The starting design is a nanobody that has no reliably modelled position on its target, a DUF1330 domain-containing protein from a Rhodospirillaceae bacterium. All structures and binding changes here are computed predictions, not experimental observations.

Target sequence: MPAYLIADIKKIHDRDLMHEYAMAVAPMMEAAGAKRIGTSAPVEVLEGSWDSRRVVIFEFSDMTALKSFYHSEAYKPLIAMRQKASDTTLAIIEGVD

Starting nanobody: QVQLQESGGGLVQAGGSLKLSCTASGLTSSIYVMGWFRQIARKKREFVASIDNFFGVTNYLDSVKGRFIISRDDAKNTLYLQMNSLKPEDTAVYYCAAMVTPGSTKYPEDYDYWGQGTQVTVSS

Predicted structure:
């Protein structure tokens, strides 16, 4: 069953640091088999209130692969970098086959 | 190897709008960042805007913020630059560029592939 990492980028405090994070994490996500789904377009709100500026979705082969990436020693220092650079929340959800 | 092809340039009156397109082909999955640069004859290429492949993080030259909008259609492998409220100072050849080796988005030497350029001329 595929698994999805949802990144809700609400605000960017340091664009250069966010870019540095993106360059460092991109090869790690590629090596983990993650695929970005959808576009990088801003969120279009149809109903209700959303404070999200941009939502990015990554597909992993399963929940084990996703959690192994997130909890890896290699990713740990990048968590601090992302949190310093932005107000981004991450959530995960299991998909269907 | 990545090939880039720009289109959408032309002549427009001040205050007008143009939308530039850049279609990427070849090994496009290797692209980390796409960007737009512009060049007036005999000057260095000036950063205009960029968007990264994974998070869609955008950067803009200060003088174009609020007037230009960079976007990407991943299904079509196409980068766009919507240019609004154009000024004569925006007259330049506009280049699409792609970065496949991690680097700085504002530094043209860090971009690996370039289009041929498209002329934008803004008349007063």
């Amino acid at each position: 069953m595929p698994a999805y990492l949802i990144a809700d980028i609400k605000k960017i405090h340091d664009r250069d640091l966010m870019h540095e994070y993106a360059m460092a994490v991109a090869p790690m996500m590629e090596a983990a088999g993650a695929k970005r789904i959808g576009t990088s377009a801003p969120v279009e709100v149809l109903e209700g209130s959303w404070d999200s500026r941009r939502v990015v979705i990554f597909e992993f082969s399963d929940m084990t692969a996703l959690k192994s990436f997130y909890h890896s020693e290699a990713y740990k220092p990048l968590i601090a970098m992302r949190q310093k650079a932005s107000d981004t929340t991450l959530a995960i959800i299991e998909g269907v086959d | 190897q990545v090939q880039l092809q720009e289109s959408g340039g032309g002549l427009v009156q001040a205050g007008g709008s143009l939308k530039l397109s850049c279609t990427a082909s070849g090994l496009t999955s290797s692209i980390y960042v796409m960007g737009w640069f512009r060049q007036i004859a005999r000057k260095k290429r000036e950063f205009v805007a960029s968007i990264d492949n994974f998070f869609g993080v955008t950067n803009y030259l200060d003088s174009v913020k609020g007037r230009f909008i960079i976007s990407r259609d991943d299904a079509k492998n196409t980068l766009y630059l919507q240019m609004n409220s154009l000024k004569p100072e925006d007259t330049a050849v506009y280049y699409c560029a792609a970065m496949v080796t991690p680097g700085s988005t504002k530094y043209p030497e860090d971009y690996d592939y370039w289009g041929q350029g498209t002329q934008v001329t803004v008349s007063s």

Residues are numbered sequentially along each chain, not by an antibody scheme, and every substitution is in the binder.

Trial 1 makes p.Phe55Ile in CDR2, where the phenylalanine has no assignable contacts. The substitution is predicted to be neutral. The nanobody's placement remains uncertain, and the starting design stays.

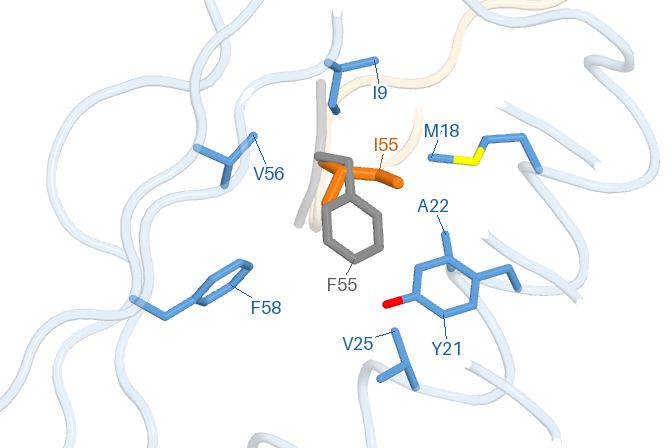
p.Phe55Ile, with the old side chain gray, the new one orange, and target residues including Met18, Tyr21 and Ala22 blue. Only one of the repeated predictions is pictured each time, with dashes for its possible hydrogen bonds; only those that persist from model to model count as bonds in the text.

Trial 2 makes p.Thr105Tyr in CDR3, where the threonine likewise has no defined partner. Predicted binding is much stronger, and this becomes the best design so far. Tyr105 hydrogen-bonds to target Asp16 and lies against target His19, which its backbone also hydrogen-bonds. A ring with a polar tip probably anchors the loop by engaging both helix residues.

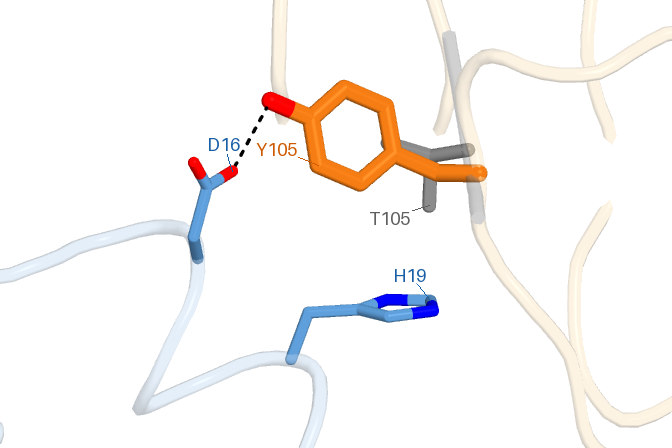
p.Thr105Tyr with target Asp16 and His19.

Trial 3, with Tyr105 carried forward, makes p.Asn59Trp in CDR2, where the asparagine grazes target Arg15. The predicted effect is negative. Trp59 rests against target Arg15 and His19 and hydrogen-bonds to the Arg15 backbone, while binder Pro102 gains target Pro27. These added contacts do not explain the decline.

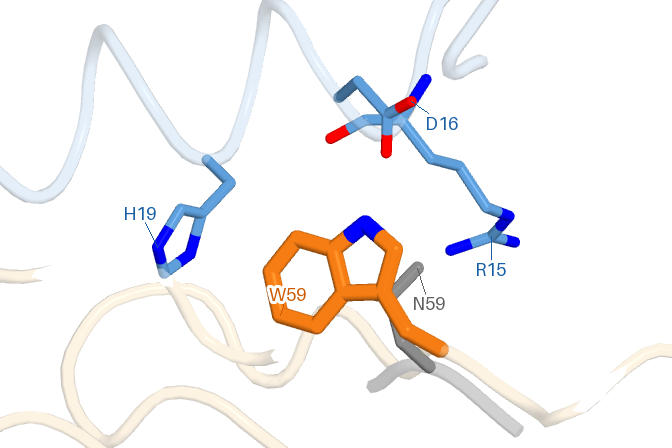
p.Asn59Trp with target Arg15, Asp16 and His19.

Trial 4 makes p.Ser104Thr at a CDR3 serine that only brushes target His19. Predicted binding is essentially unchanged, and serine stays. Threonine's contact is just as marginal, so its extra methyl group seems to find little use.

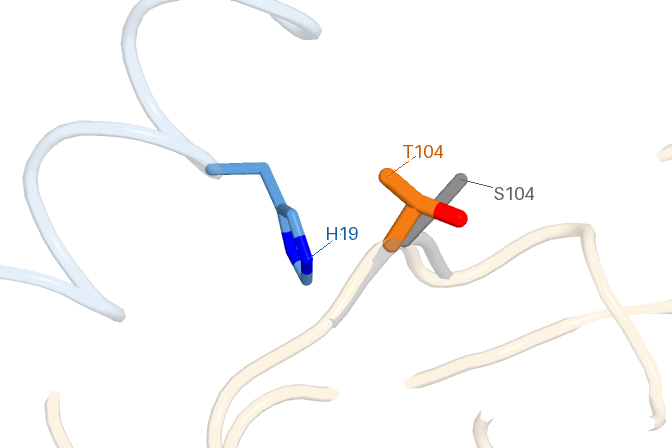
p.Ser104Thr beside target His19.

Trial 5 pairs p.Tyr105Trp with p.Lys106Arg in CDR3. Tyr105 engages target Asp16 and His19, while Lys106 just reaches Asp16. The pair is predicted to be deleterious. Trp105 keeps the tyrosine's interactions and Arg106 adds a salt bridge to target Asp16, so the contacts offer no explanation, and neither substitution can be singled out.

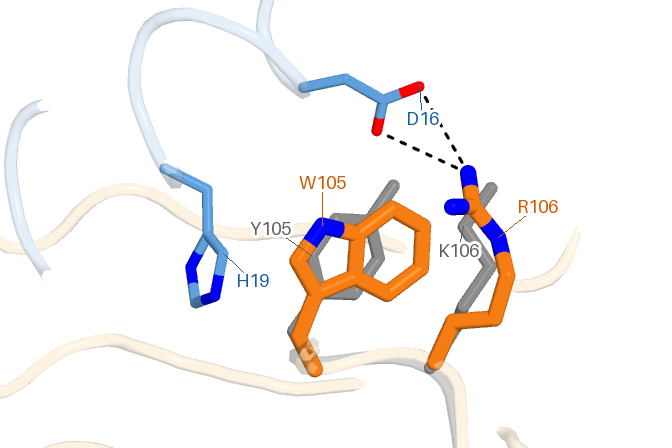
p.Tyr105Trp and p.Lys106Arg with target Asp16 and His19.

Trial 6 makes p.Val33Tyr in CDR1, where valine sits against target Met23. Predicted binding is much weaker. The nanobody no longer has a dependable placement, suggesting that the ring cannot fit the space valine occupies.

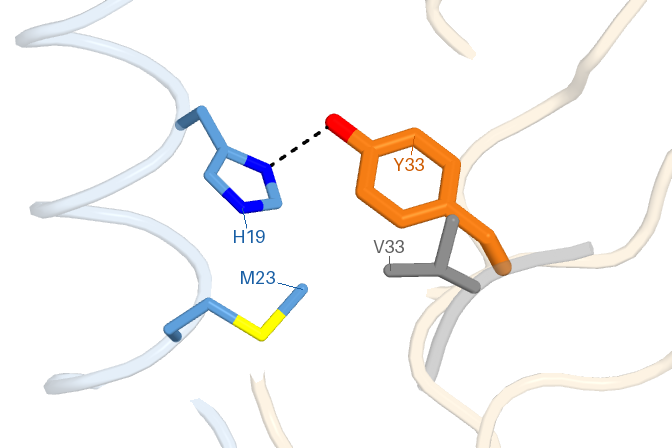
p.Val33Tyr with target His19 and Met23.

Trial 7 combines p.Phe55Ile with p.Val100Thr. Phe55 now contacts target Ile9, Met18, Tyr21, Ala22, Val25 and Phe58; Val100, in CDR3, has no lasting target contact. The predicted effect is positive, and both substitutions are carried forward. Ile55 nestles among target Met18, Tyr21, Ala22 and Val56, while Thr100 remains unengaged. Binder Phe54 gains target Val25, and binder Val57 loses target Ile12. Isoleucine may share the hydrophobic patch more comfortably with Phe54, but an indirect contribution from Thr100 cannot be excluded.

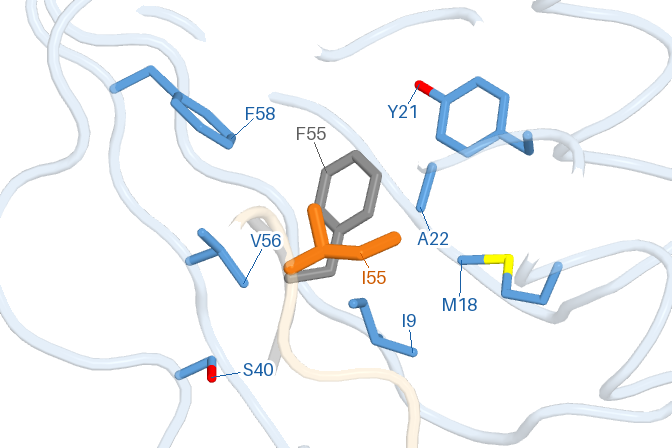
p.Phe55Ile amid target residues including Met18, Tyr21, Ala22 and Val56.

Trial 8 makes p.Phe54Ser in CDR2, replacing a ring that lies against target Val25, Ala26, Met29 and Phe58. The substitution is predicted to be strongly deleterious. Serine retains only Ala26. Binder Tyr32 also loses its hydrogen bond to target Glu30, and binder Ile55 and Tyr105 lose packing against target Met18 and Asp16, respectively. Removing the large nonpolar side chain apparently loosens the wider interface.

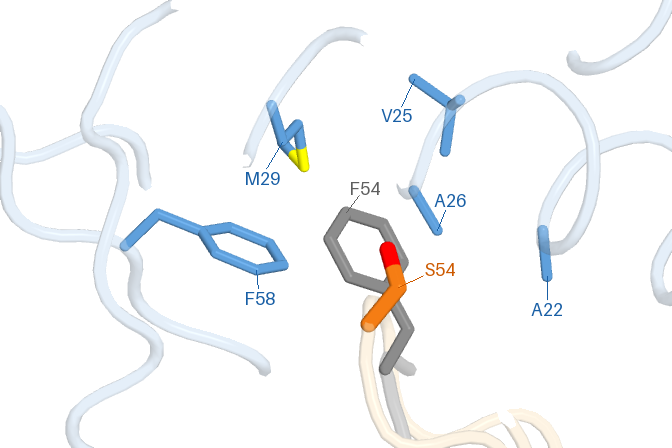
p.Phe54Ser with target Ala22, Val25, Ala26, Met29 and Phe58.

Trial 9 combines p.Asn53Phe in CDR2 with p.Tyr105His. Asn53 skims target Arg36; Tyr105 hydrogen-bonds to target Asp16 and leans on both it and His19. The predicted effect is neutral, and neither is adopted. Phe53 stays peripheral, while His105 preserves the Asp16 bond and His19 packing and makes a backbone hydrogen bond to His19. Histidine, another polar ring, seems able to stand in for tyrosine in this pairing.

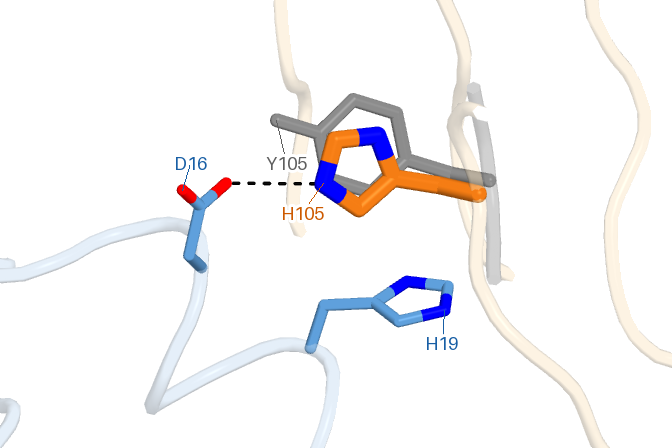
p.Tyr105His with target Asp16 and His19.

Trial 10 makes p.Val57Arg at a CDR2 valine touching target Met18. Predicted binding is far weaker. No reliable arrangement of the complex remains, possibly because a long cationic side chain suits neither the nonpolar contact nor nearby target Arg15.

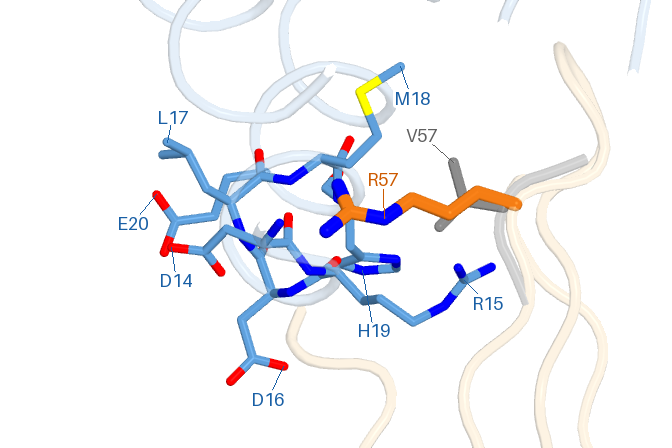
p.Val57Arg laid onto the earlier design's pose, with target residues Asp14 through Glu20.

Trial 11 makes p.Tyr107Pro at a CDR3 tyrosine with no persistent target contact. The substitution is predicted to be beneficial and joins the best design so far. Proline has no regular partner either, so contacts do not account for the gain. Its restricted backbone may favor a useful loop shape.

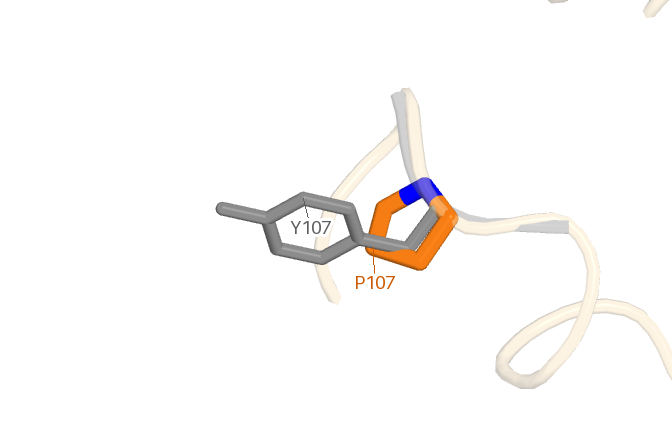
p.Tyr107Pro, with no target residue close enough to draw.

Trial 12 pairs p.Ile55Trp with p.Pro102Leu. Ile55 touches target Met18, Tyr21, Ala22 and Val56, and Pro102 in CDR3 touches target Met23 and Pro27. The predicted effect is strongly negative. Trp55 keeps Tyr21 but otherwise shifts to target Ala7, Ile9, Val25, Met29, Phe58 and Arg82, while Leu102 keeps only Met23. The bulky indole may reseat CDR2, or losing proline may loosen CDR3; this trial cannot separate the two.

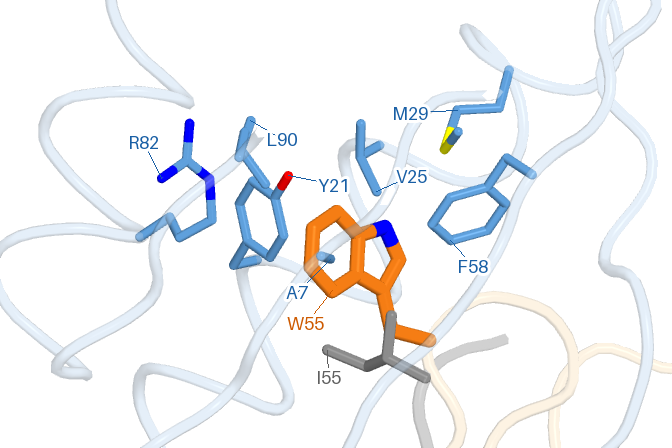
p.Ile55Trp with target residues including Tyr21, Val25, Met29 and Phe58.

Trial 13 combines p.Tyr32Arg in CDR1 with p.Asn59Thr. Tyr32 covers target Met23 and Ala26 and hydrogen-bonds to Glu30; Asn59 lightly touches target Arg15, Asp16 and His19. Together they make predicted binding much weaker. Arg32 forms a salt bridge with Glu30 but lacks the ring's packing, and Thr59 settles against Arg15 and His19. Other contacts rearrange, with binder Pro102 losing target Met23 and binder Gly103 losing its backbone bond to target His19. Lost packing may outweigh the new charge pairing, though either substitution could be responsible.

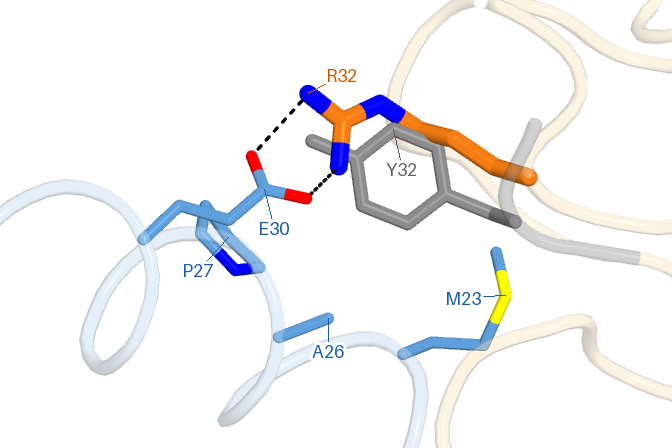
p.Tyr32Arg with target Met23, Ala26, Pro27 and Glu30.

Trial 14 makes p.Asn59Glu, at the same asparagine bordering target Arg15, Asp16 and His19. A large negative effect is predicted. Glu59 puts its negative charge near that of target Asp16, and the hydrogen bonds from binder Tyr32 and Gly103 disappear. Charge repulsion is a likely cause.

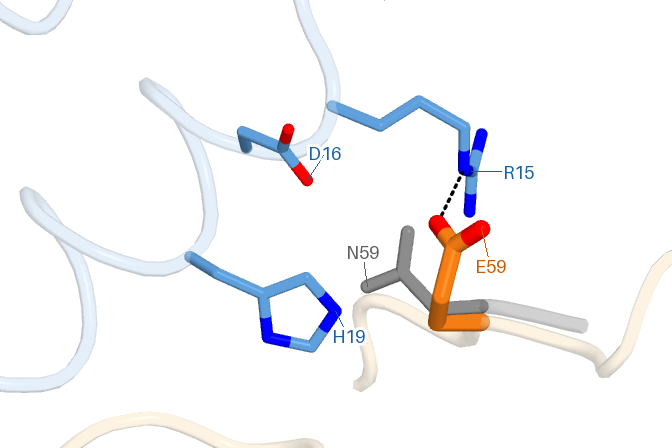
p.Asn59Glu with target Arg15, Asp16 and His19.

Trial 15 pairs p.Val57Leu with p.Thr58Phe in CDR2. Val57 touches target Met18, and Thr58 hydrogen-bonds to target Arg15 through both backbone and side chain. Predicted binding holds level, so the best design so far stands. Leu57 adds target Arg15 and His19, while the binder's new Phe58 keeps only the backbone bond. Extra packing may offset the lost side-chain bond.

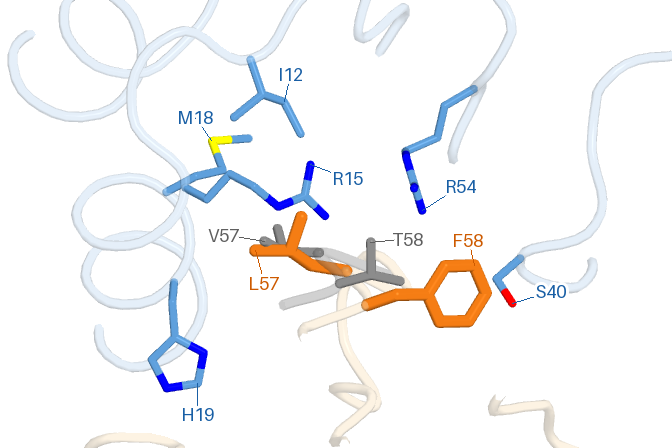
p.Val57Leu and p.Thr58Phe with target residues including Arg15, Met18 and His19.

Trial 16 applies p.Val33Tyr to the design now carrying Ile55, Thr100 and Pro107, where valine still meets target Met23. It is again predicted to be strongly deleterious. The placement becomes uncertain once more, supporting the inference that space here is tight.

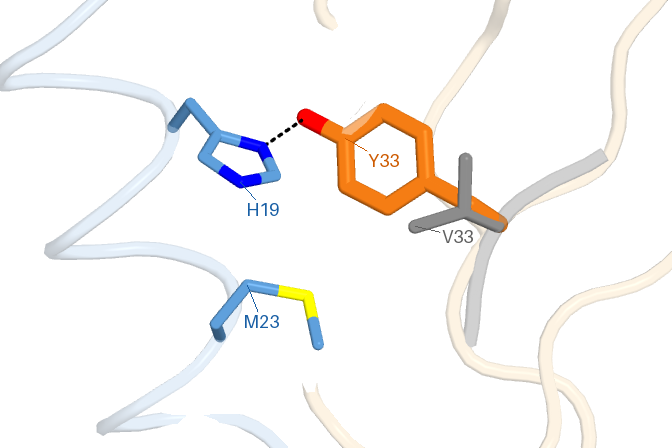
p.Val33Tyr beside target His19 and Met23.

Trial 17 makes p.Pro102Met at the proline resting on target Met23 and Pro27. Much weaker binding is predicted. Methionine keeps both partners, but binder Tyr32 loses its bond to target Glu30 and binder Ile55 loses target Met18. Proline's compact, rigid ring probably helps seat the loops, a reading also consistent with the Leu102 variant.

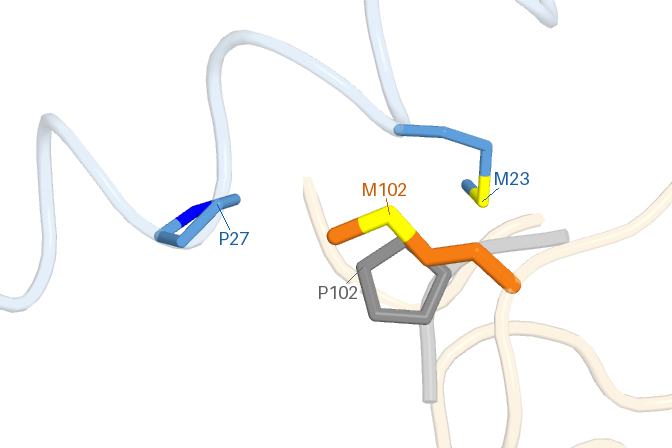
p.Pro102Met with target Met23 and Pro27.

Trial 18 makes p.Tyr105Glu, replacing the ring that engages target Asp16 and His19. The predicted effect is negative. Glu105 contacts and hydrogen-bonds to His19, but sets a negative charge beside Asp16 where tyrosine offered a hydrogen bond. Repulsion plausibly outweighs a new bond from binder Asn59 to that aspartate.

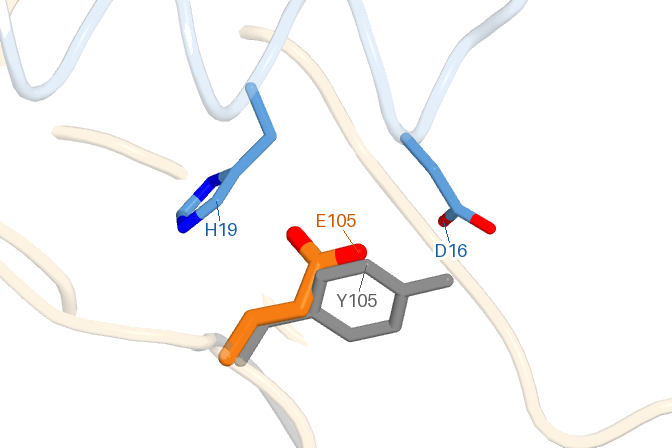
p.Tyr105Glu with target Asp16 and His19.

The best design overall comes from trial 11 and carries p.Phe55Ile, p.Val100Thr, p.Thr105Tyr and p.Tyr107Pro. Its interface is modelled with confidence, and its predicted binding is much stronger than the starting design's.

Final nanobody: QVQLQESGGGLVQAGGSLKLSCTASGLTSSIYVMGWFRQIARKKREFVASIDNFIGVTNYLDSVKGRFIISRDDAKNTLYLQMNSLKPEDTAVYYCAAMTTPGSYKPPEDYDYWGQGTQVTVSS

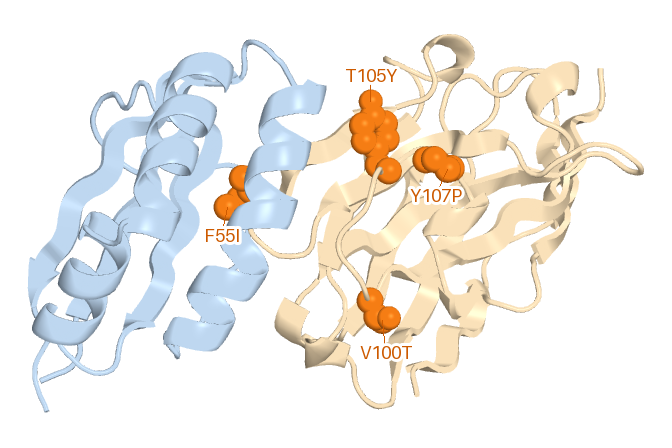
The final complex, with the target pale blue, the binder pale orange and side chains that differ from the start as orange spheres.

The predictions favor a binder that follows the target's helical stretch from Arg15 to Glu30, with nonpolar packing in the middle and hydrogen bonds toward the ends. At one end, binder position 105 prefers a polar ring against target Asp16 and His19: tyrosine, or possibly histidine. Binder Thr58 and Gly103 add bonds to target Arg15 and His19. At the other end, binder Tyr32 combines packing with a bond to target Glu30.

Between them, the favored binder has a large hydrophobic ring at 54, moderate aliphatic side chains at 55 and 57, a small valine at 33 and proline at 102. Proline at 107 helps without steady target contact. Framework Asp74 forms a salt bridge with target Arg36, though its importance is untested.

The predictions disfavor acidic residues at binder positions 59 and 105 near target Asp16, bulky rings at 33 and 59, arginine at 57, a small polar residue at 54, and the tested replacements of Pro102. Added contacts or salt bridges do not by themselves ensure stronger predicted binding.